The binder covered one face of a helix and a neighbouring strand on its target, a DUF6566 domain-containing protein from Pseudomonadota. It was a nanobody, numbered here sequentially along the chain. All structures and binding effects below were inferred by computation, not observed.

Target sequence: MASSLQVGKYLISPIIRTLGPDRWSAAVSIRSGRGSMTHDRVMRLQPVFGNRDDAARHATEHGLAWIDAAGAAPMPSLATP

Starting nanobody: QVQLQESGGGLVQPGGSLRLSCTASESISNFHIMGWYRQISGKERELVARILILLGITDYSDSVKGRFTITRDNTKNTVYLQMNSLKRGDTAVYYCNAVVYPNLVRNSIWGQGTQVTVSS

This is the structural model for those sequences.
Amino acid sequence: MASSLQVGKYLISPIIRTLGPDRWSAAVSIRSGRGSMTHDRVMRLQPVFGNRDDAARHATEHGLAWIDAAGAAPMPSLATP
Amino acid sequence: QVQLQESGGGLVQPGGSLRLSCTASESISNFHIMGWYRQISGKERELVARILILLGITDYSDSVKGRFTITRDNTKNTVYLQMNSLKRGDTAVYYCNAVVYPNLVRNSIWGQGTQVTVSS
């Protein structure tokens, strides 16, 4: 079971499924809010991955990229755009 | 060390078109975001267009929506910016940018820029 990552008010959760031998799909869930006021956004990554750990890592990283691109939360940064 | 090389800039008349290319020294599937920024003389660098590489989600500044299109070709490690219906206000240095998150920390990589001049 892939680990979730908390980034500010957002919870990033990989959703990883097998498609057969050495074939894995990835999606990422980004949840915000509390209780009955939660929002959940699920986005599928386009590639099929060769192993589960890569699928989970890319899902987490792209969830982080989505939050950064949306400008929805402060992010640690080493460089300016 | 990853490098980004822009090309395709130049002089064009208002209403004209240009296509910018940004070629990476490694697979663009290794990046999380790629995009184009521009710096209009006397102003700060601003976002033009970006793509979240494995999600396929694109984002455009309001000033270019409907006129500019970002695309990619993974076999060439290249991201393109198709610029149609160019206006004098689009004159700027255009920079390619890539973002990665090593150890979940944001890191940006920039090209050297290519000049686009819209003038009659």

Each variant was built on the running best, initially the starting design, and its mutations were carried forward only where stated.

## Variant 1

D59I changed a CDR2 aspartate that only grazed target Ala69. The mutant looked like a large improvement in predicted binding and became the running best. Ile59 packed on target Ala69 and Ala70, whose methyl groups probably suited a hydrocarbon better than a carboxylate. The pose shifted, costing binder Arg50 its hydrogen bond to the Ala69 backbone and binder Trp110 its packing on target Thr80.

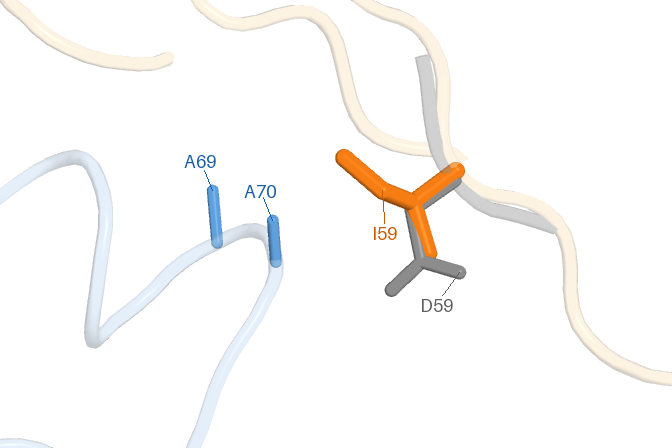
D59I beside target Ala69 and Ala70, with the old side chain gray, the new one orange and the target blue. Here and below, any dashes link polar atoms that lie close in one sampled model; some don't hold up in repeat predictions, and the text doesn't count them.

## Variant 2

H32Y/I33T/L104F altered three residues lying against the target helix: His32 on Glu61, His62 and Ala65; Ile33 on Ala65, Asp68 and Ala69; and Leu104 on Thr60, Glu61 and Leu64. With these in place, predicted binding was far weaker than for the running best. No reliable pose emerged. Larger rings may have crowded the helix, while threonine offered less nonpolar surface.

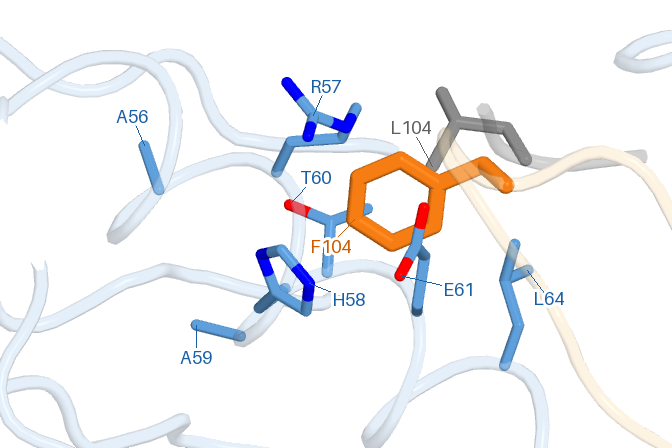
L104F near target Thr60, Glu61 and Leu64, overlaid on the earlier pose.

## Variant 3

I33Y/Y101N/N103L changed Ile33 and two CDR3 residues. Tyr101 had covered target Glu61, Leu64, Ala65 and Asp68, hydrogen-bonding to the last, and Asn103 had made a backbone hydrogen bond to Glu61. Relative to the running best, the mutations were predicted to strongly disfavor complex formation. The model could not place the binder confidently, perhaps because asparagine could not replace tyrosine's broad contact.

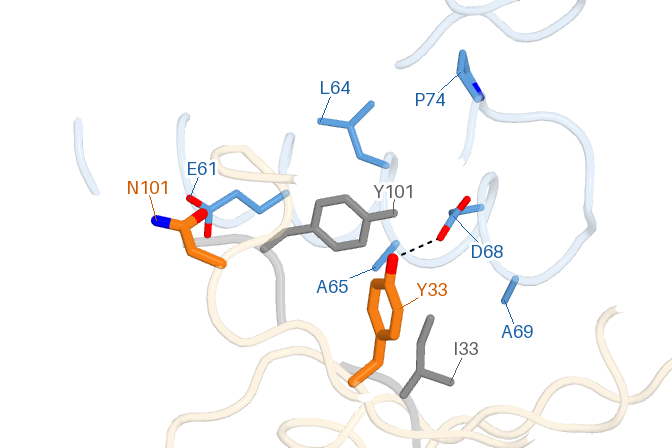
I33Y and Y101N with target Glu61, Leu64, Ala65, Asp68 and Ala69.

## Variant 4

Y101D/L104I/V105W replaced CDR3's helix-packing Tyr101 and Leu104, plus Val105, which had no steady contact. In the prediction, this mutant was a big step backward, and its pose was unresolved. Aspartate would have put a negative charge near target Glu61 and Asp68, one plausible cause.

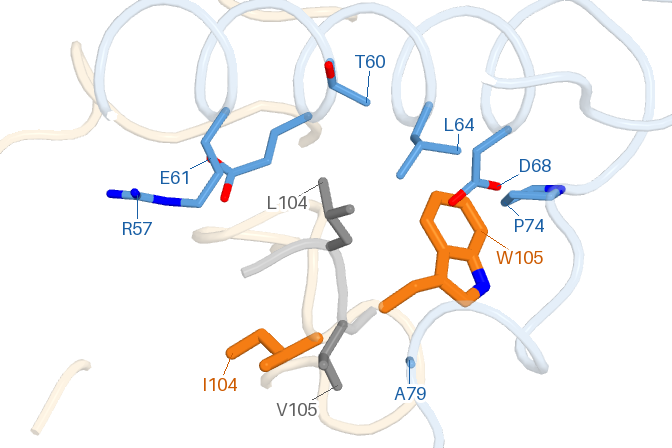
L104I and V105W near target Thr60, Glu61, Leu64 and Asp68, overlaid on the earlier pose.

## Variant 5

H32N/I59D/P102R changed His32, which lay on target Glu61, His62 and Ala65, removed the isoleucine covering Ala69 and Ala70, and replaced a CDR3 proline that brushed Glu61. With these in place, computed binding was stronger, making this the running best.

Asn32 kept Glu61 and His62, while Asp59 and Arg102 made no steady contact. In a shifted pose, binder Leu54 gained packing on target Pro47 and a backbone hydrogen bond with Gln46. Binder Arg50 traded its salt bridge and backbone hydrogen bond with Asp68 for a bond to the Ala69 backbone, and binder Ile33 left Ala69. These contacts did not clearly explain the gain, but Ile59 was apparently dispensable in this pose.

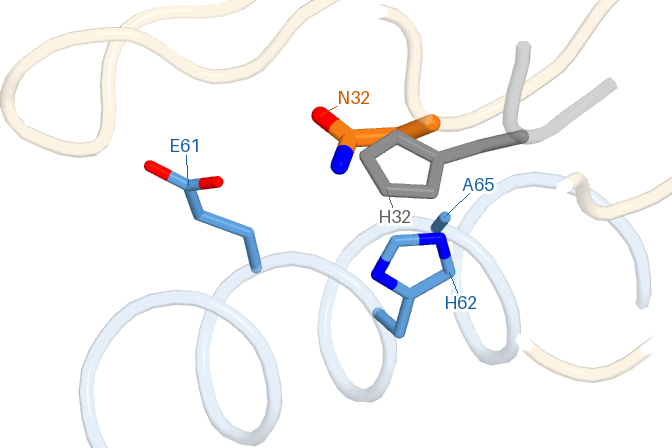
H32N with target Glu61, His62 and Ala65.

## Variant 6

N32I/I53P/L54A altered Asn32, on target Glu61 and His62, and two CDR2 residues. Ile53 had skimmed target Gln46 and His62, while Leu54 had packed on Leu45, Pro47, His58 and His62 and made backbone hydrogen bonds. Relative to the running best, the model strongly disfavored this complex and gave no dependable pose. Alanine would have removed packing, and proline may have distorted the loop.

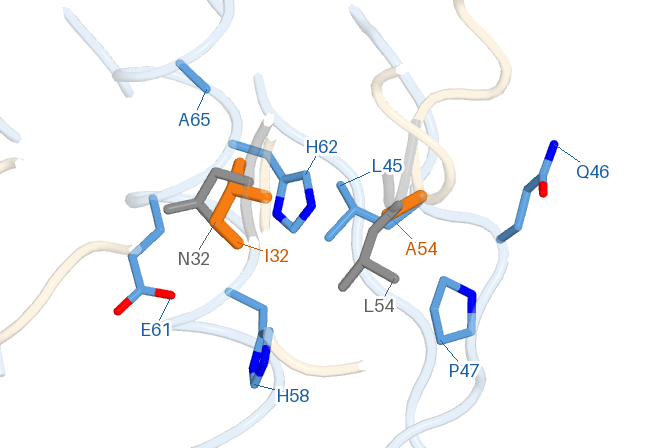
L54A and N32I with target Leu45, Gln46, Pro47, His58, Glu61 and His62.

## Variant 7

L52M/Y101L/R106M replaced CDR2's Leu52, which rested on target Ala65 and Trp66, and both Tyr101 and Arg106, which bonded to target Asp68. Arg106 had also touched target Ser77 and Leu78. The mutant looked like a major setback in modelled binding, with no trustworthy pose. Neither leucine nor methionine could supply those polar bonds, which may have mattered.

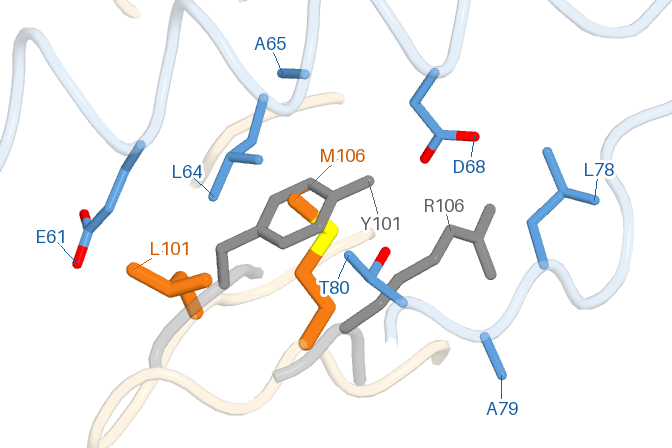
R106M and Y101L near target Leu64, Asp68 and Leu78, overlaid on the earlier pose.

## Variant 8

L55D/V105N/R106H changed CDR2's Leu55, packed on target Met43, Leu45 and His62, along with Val105, which grazed target Thr80, and the salt-bridging Arg106. With these in place, binding was expected to be much weaker. The binder's position was uncertain. A carboxylate probably suited the greasy strand residues poorly, and histidine lacked arginine's reach and dependable charge.

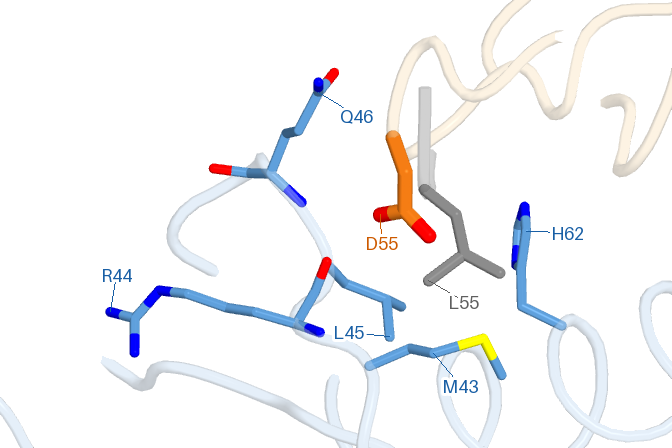
L55D near target Met43, Leu45 and His62, overlaid on the earlier pose.

## Variant 9

N32H/L55F/D59I altered Asn32, on target Glu61 and His62; Leu55, on target Met43, Leu45 and His62; and Asp59, which had no steady partner. Relative to the running best, the mutations were predicted to favor complex formation, and all were carried forward.

His32 packed on target His62 and Ala65, Phe55 on Met43 and His62, and Ile59 on Ala69 and Ala70. The pose moved again: binder Ile33 regained Ala69, and binder Arg50 left the Ala69 backbone to restore both bonds with Asp68. Binder Leu54 lost its Gln46 bond and Pro47 packing. Fuller coverage of the helix may have helped, though no single mutation could be credited.

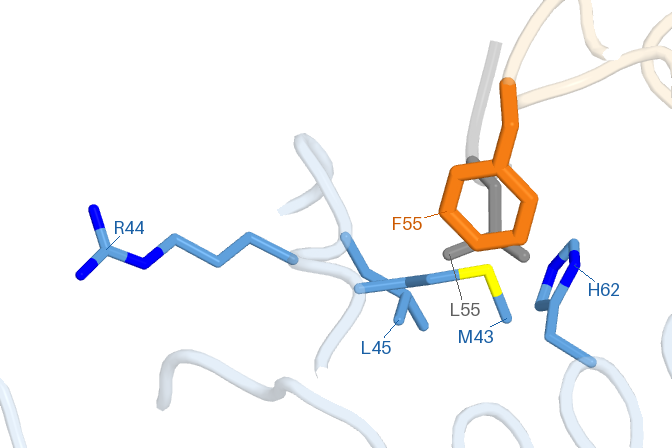
L55F with target Met43, Arg44, Leu45 and His62.

## Variant 10

R50F/L52I/L104S replaced Arg50, bonded to target Asp68 and packed on Ala69; Leu52, on target Ala65, Trp66 and Ala69; and Leu104, on target Leu64. The prediction was a long step backward, without a credible pose. Giving up both a salt bridge and nonpolar packing was a likely reason.

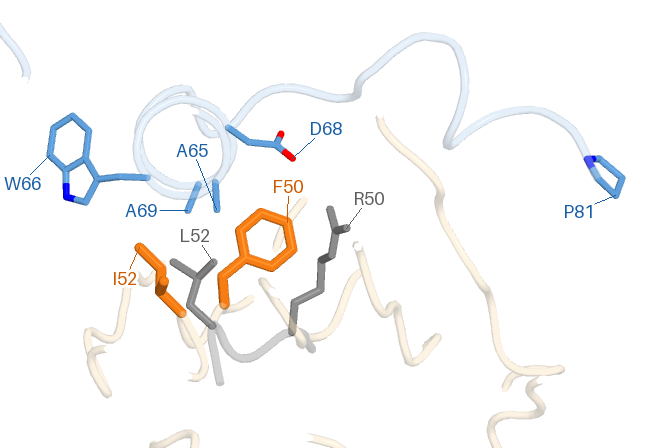
L52I and R50F with target Ala65, Trp66, Asp68 and Ala69.

## Variant 11

I59L/R102K/R106G changed Ile59, on target Ala69 and Ala70; Arg102, which scarcely reached target Glu61; and Arg106, paired with target Asp68. With these in place, computed binding was far weaker, and no pose was convincing. The first two swaps were conservative, so suspicion fell on glycine, which removed a salt bridge and may have loosened CDR3.

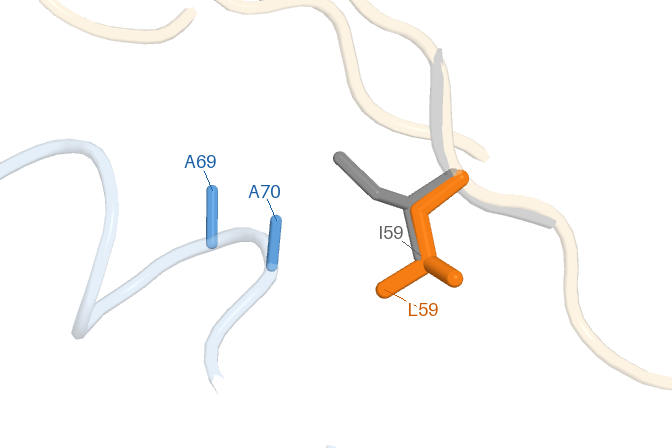
I59L near target Ala69 and Ala70, overlaid on the earlier pose.

## Variant 12

L52Y/F55L/Y101F altered Leu52, beside target Trp66; Phe55, on target Met43 and His62; and Tyr101, hydrogen-bonded to target Asp68. Relative to the running best, the mutations were expected to strongly disfavor the complex, whose arrangement stayed uncertain. Leu55 had been tolerated earlier, so crowding at binder position 52 or loss of the Tyr101 hydroxyl seemed likelier causes.

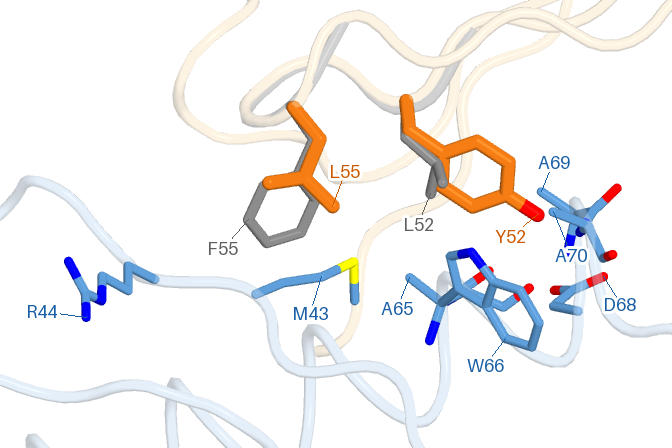
L52Y and F55L near target Met43, Ala65, Trp66 and Ala69, overlaid on the earlier pose.

## Variant 13

I33P/R50N/I59R replaced three residues that packed on target Ala69, including Asp68's partner Arg50. The mutant looked like a large step backward in predicted binding. In a shifted pose, Pro33 kept only target Ala65, Asn50 hardly reached Asp68 and Ala69, and Arg59 hydrogen-bonded to the Ala70 backbone. Binder Arg106 gained target Pro74, but the new contacts apparently could not offset the lost packing and salt bridge.

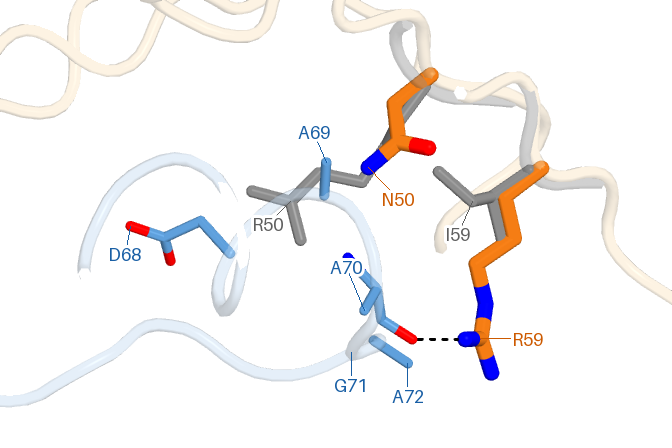
I59R and R50N with target Asp68, Ala69 and Ala70, the old binder overlaid on the new pose.

## Variant 14

L52G/F55W/Y101F changed Leu52, on target Ala65, Trp66 and Ala69; Phe55, on target Met43 and His62; and Tyr101, bonded to target Asp68. With these in place, modelled binding was much weaker and the pose indeterminate. Glycine may have left a cavity, and the tyrosine hydroxyl was again missing, though its contribution was not isolated.

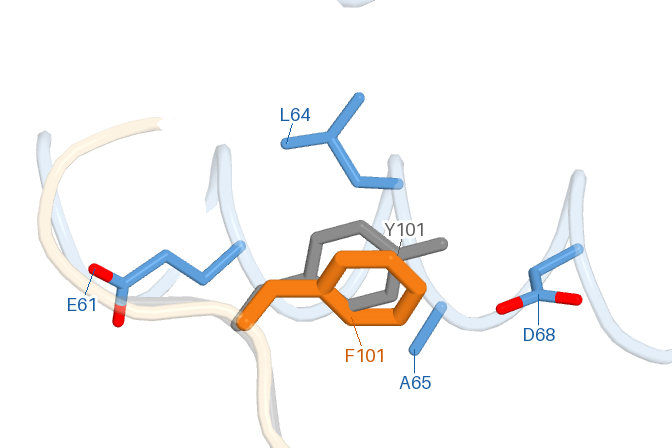
Y101F near target Glu61, Leu64, Ala65 and Asp68, overlaid on the earlier pose.

## Variant 15

H32N/L52D/L104G altered His32, on target His62 and Ala65, and the leucines covering target Trp66 and Leu64. Relative to the running best, complex formation was predicted to be heavily disfavored, with no settled pose. Asn32 had been compatible with an earlier running best, which pointed toward the loss of the two nonpolar side chains.

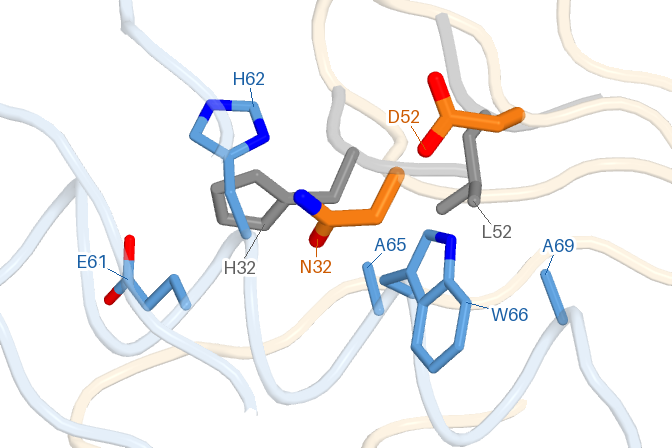
H32N and L52D with target Glu61, His62, Ala65, Trp66 and Ala69.

## Variant 16

Y101H/R102M/R106L replaced both CDR3 partners of target Asp68, plus Arg102 at the edge of target Glu61. Computationally, the mutant was a severe setback and could not be positioned reliably. Removing two positive charges probably made the loop a poorer match for this acidic patch.

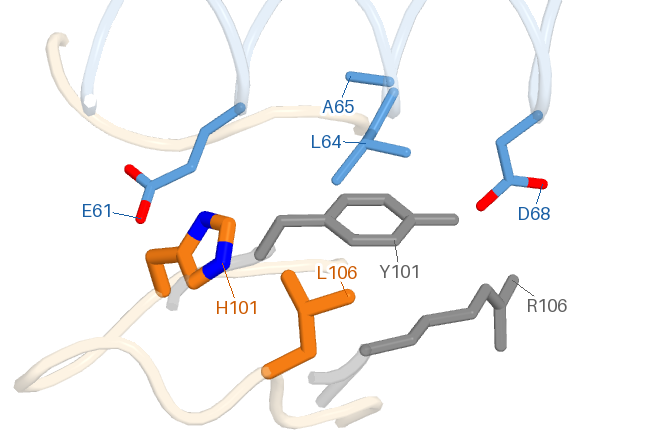
Y101H and R106L near target Glu61, Leu64, Ala65 and Asp68, overlaid on the earlier pose.

## Variant 17

L54I/F55Y/Y101S changed Leu54, on target Leu45 and His62; Phe55, on target Met43 and His62; and Tyr101, spread across the target helix. With these in place, predicted binding was far weaker, and no firm pose appeared. Serine was probably too small to stand in for tyrosine, although the subtler CDR2 swaps may also have contributed.

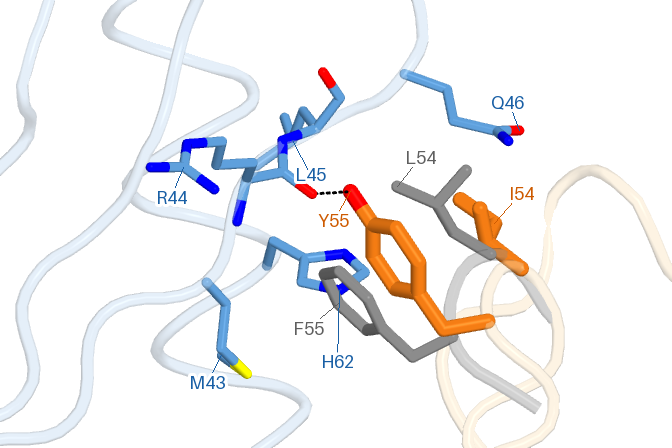
F55Y and L54I with target Met43, Leu45, Gln46 and His62.

## Variant 18

I33M replaced the CDR1 isoleucine packed on target Ala65, Asp68 and Ala69. Relative to the running best, it was predicted to disfavor complex formation. Met33 kept Asp68 and Ala69 but lost Ala65, while binder Arg50 gained a hydrogen bond to the Ala69 backbone. A compact, branched side chain seemed to fit this spot better than a long, flexible one.

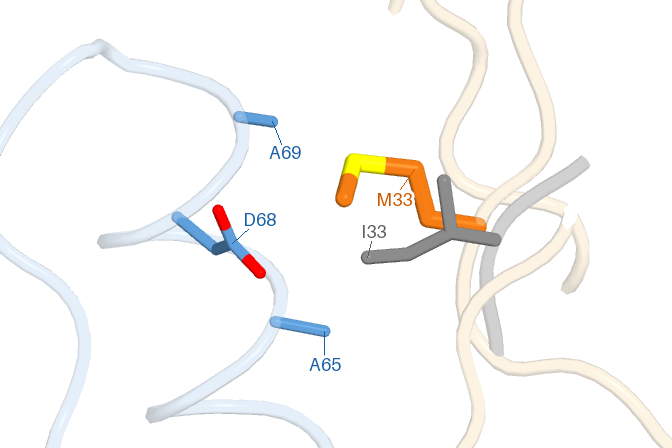
I33M with target Ala65, Asp68 and Ala69.

## What the target wants

The overall best was variant 9, which differed from the start by L55F/D59I/P102R. It had a confidently modelled interface and was predicted to bind far better than the starting design.

Final nanobody: QVQLQESGGGLVQPGGSLRLSCTASESISNFHIMGWYRQISGKERELVARILILFGITIYSDSVKGRFTITRDNTKNTVYLQMNSLKRGDTAVYYCNAVVYRNLVRNSIWGQGTQVTVSS

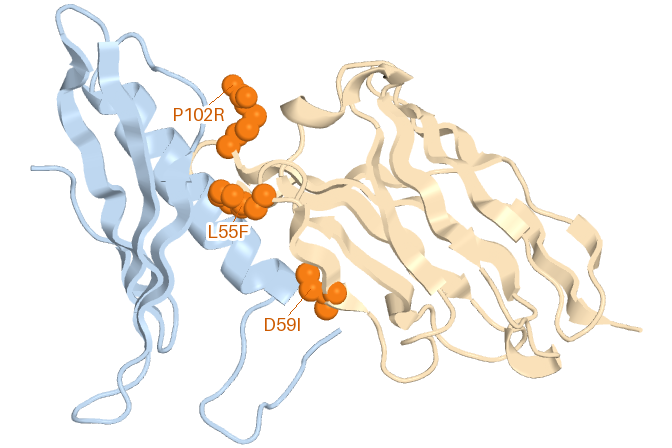
The final complex, target pale blue and binder pale orange, with side chains that differ from the start as orange spheres.

The predictions favored nonpolar cover for the target helix: binder Ile33, Leu52 and Ile59 over the patch formed by Ala65, Trp66, Ala69 and Ala70, and binder Leu104 on Leu64. Binder Leu54 and Phe55 linked target His62 to Leu45 and Met43 on the strand, while position 32 accepted histidine or asparagine beside His62.

The polar centre was target Asp68, held by salt bridges from binder Arg50 and Arg106 and a hydrogen bond from binder Tyr101, whose ring also covered the helix. Binder Asn103 added a backbone hydrogen bond to target Glu61.

The predictions argued against removing Asp68's partners, substituting Ile33 or Leu52, and shrinking or charging the packing leucines. Only the preferences for isoleucine over aspartate at 59 and over methionine at 33 came from single mutations; the rest were inferred from mutations made together.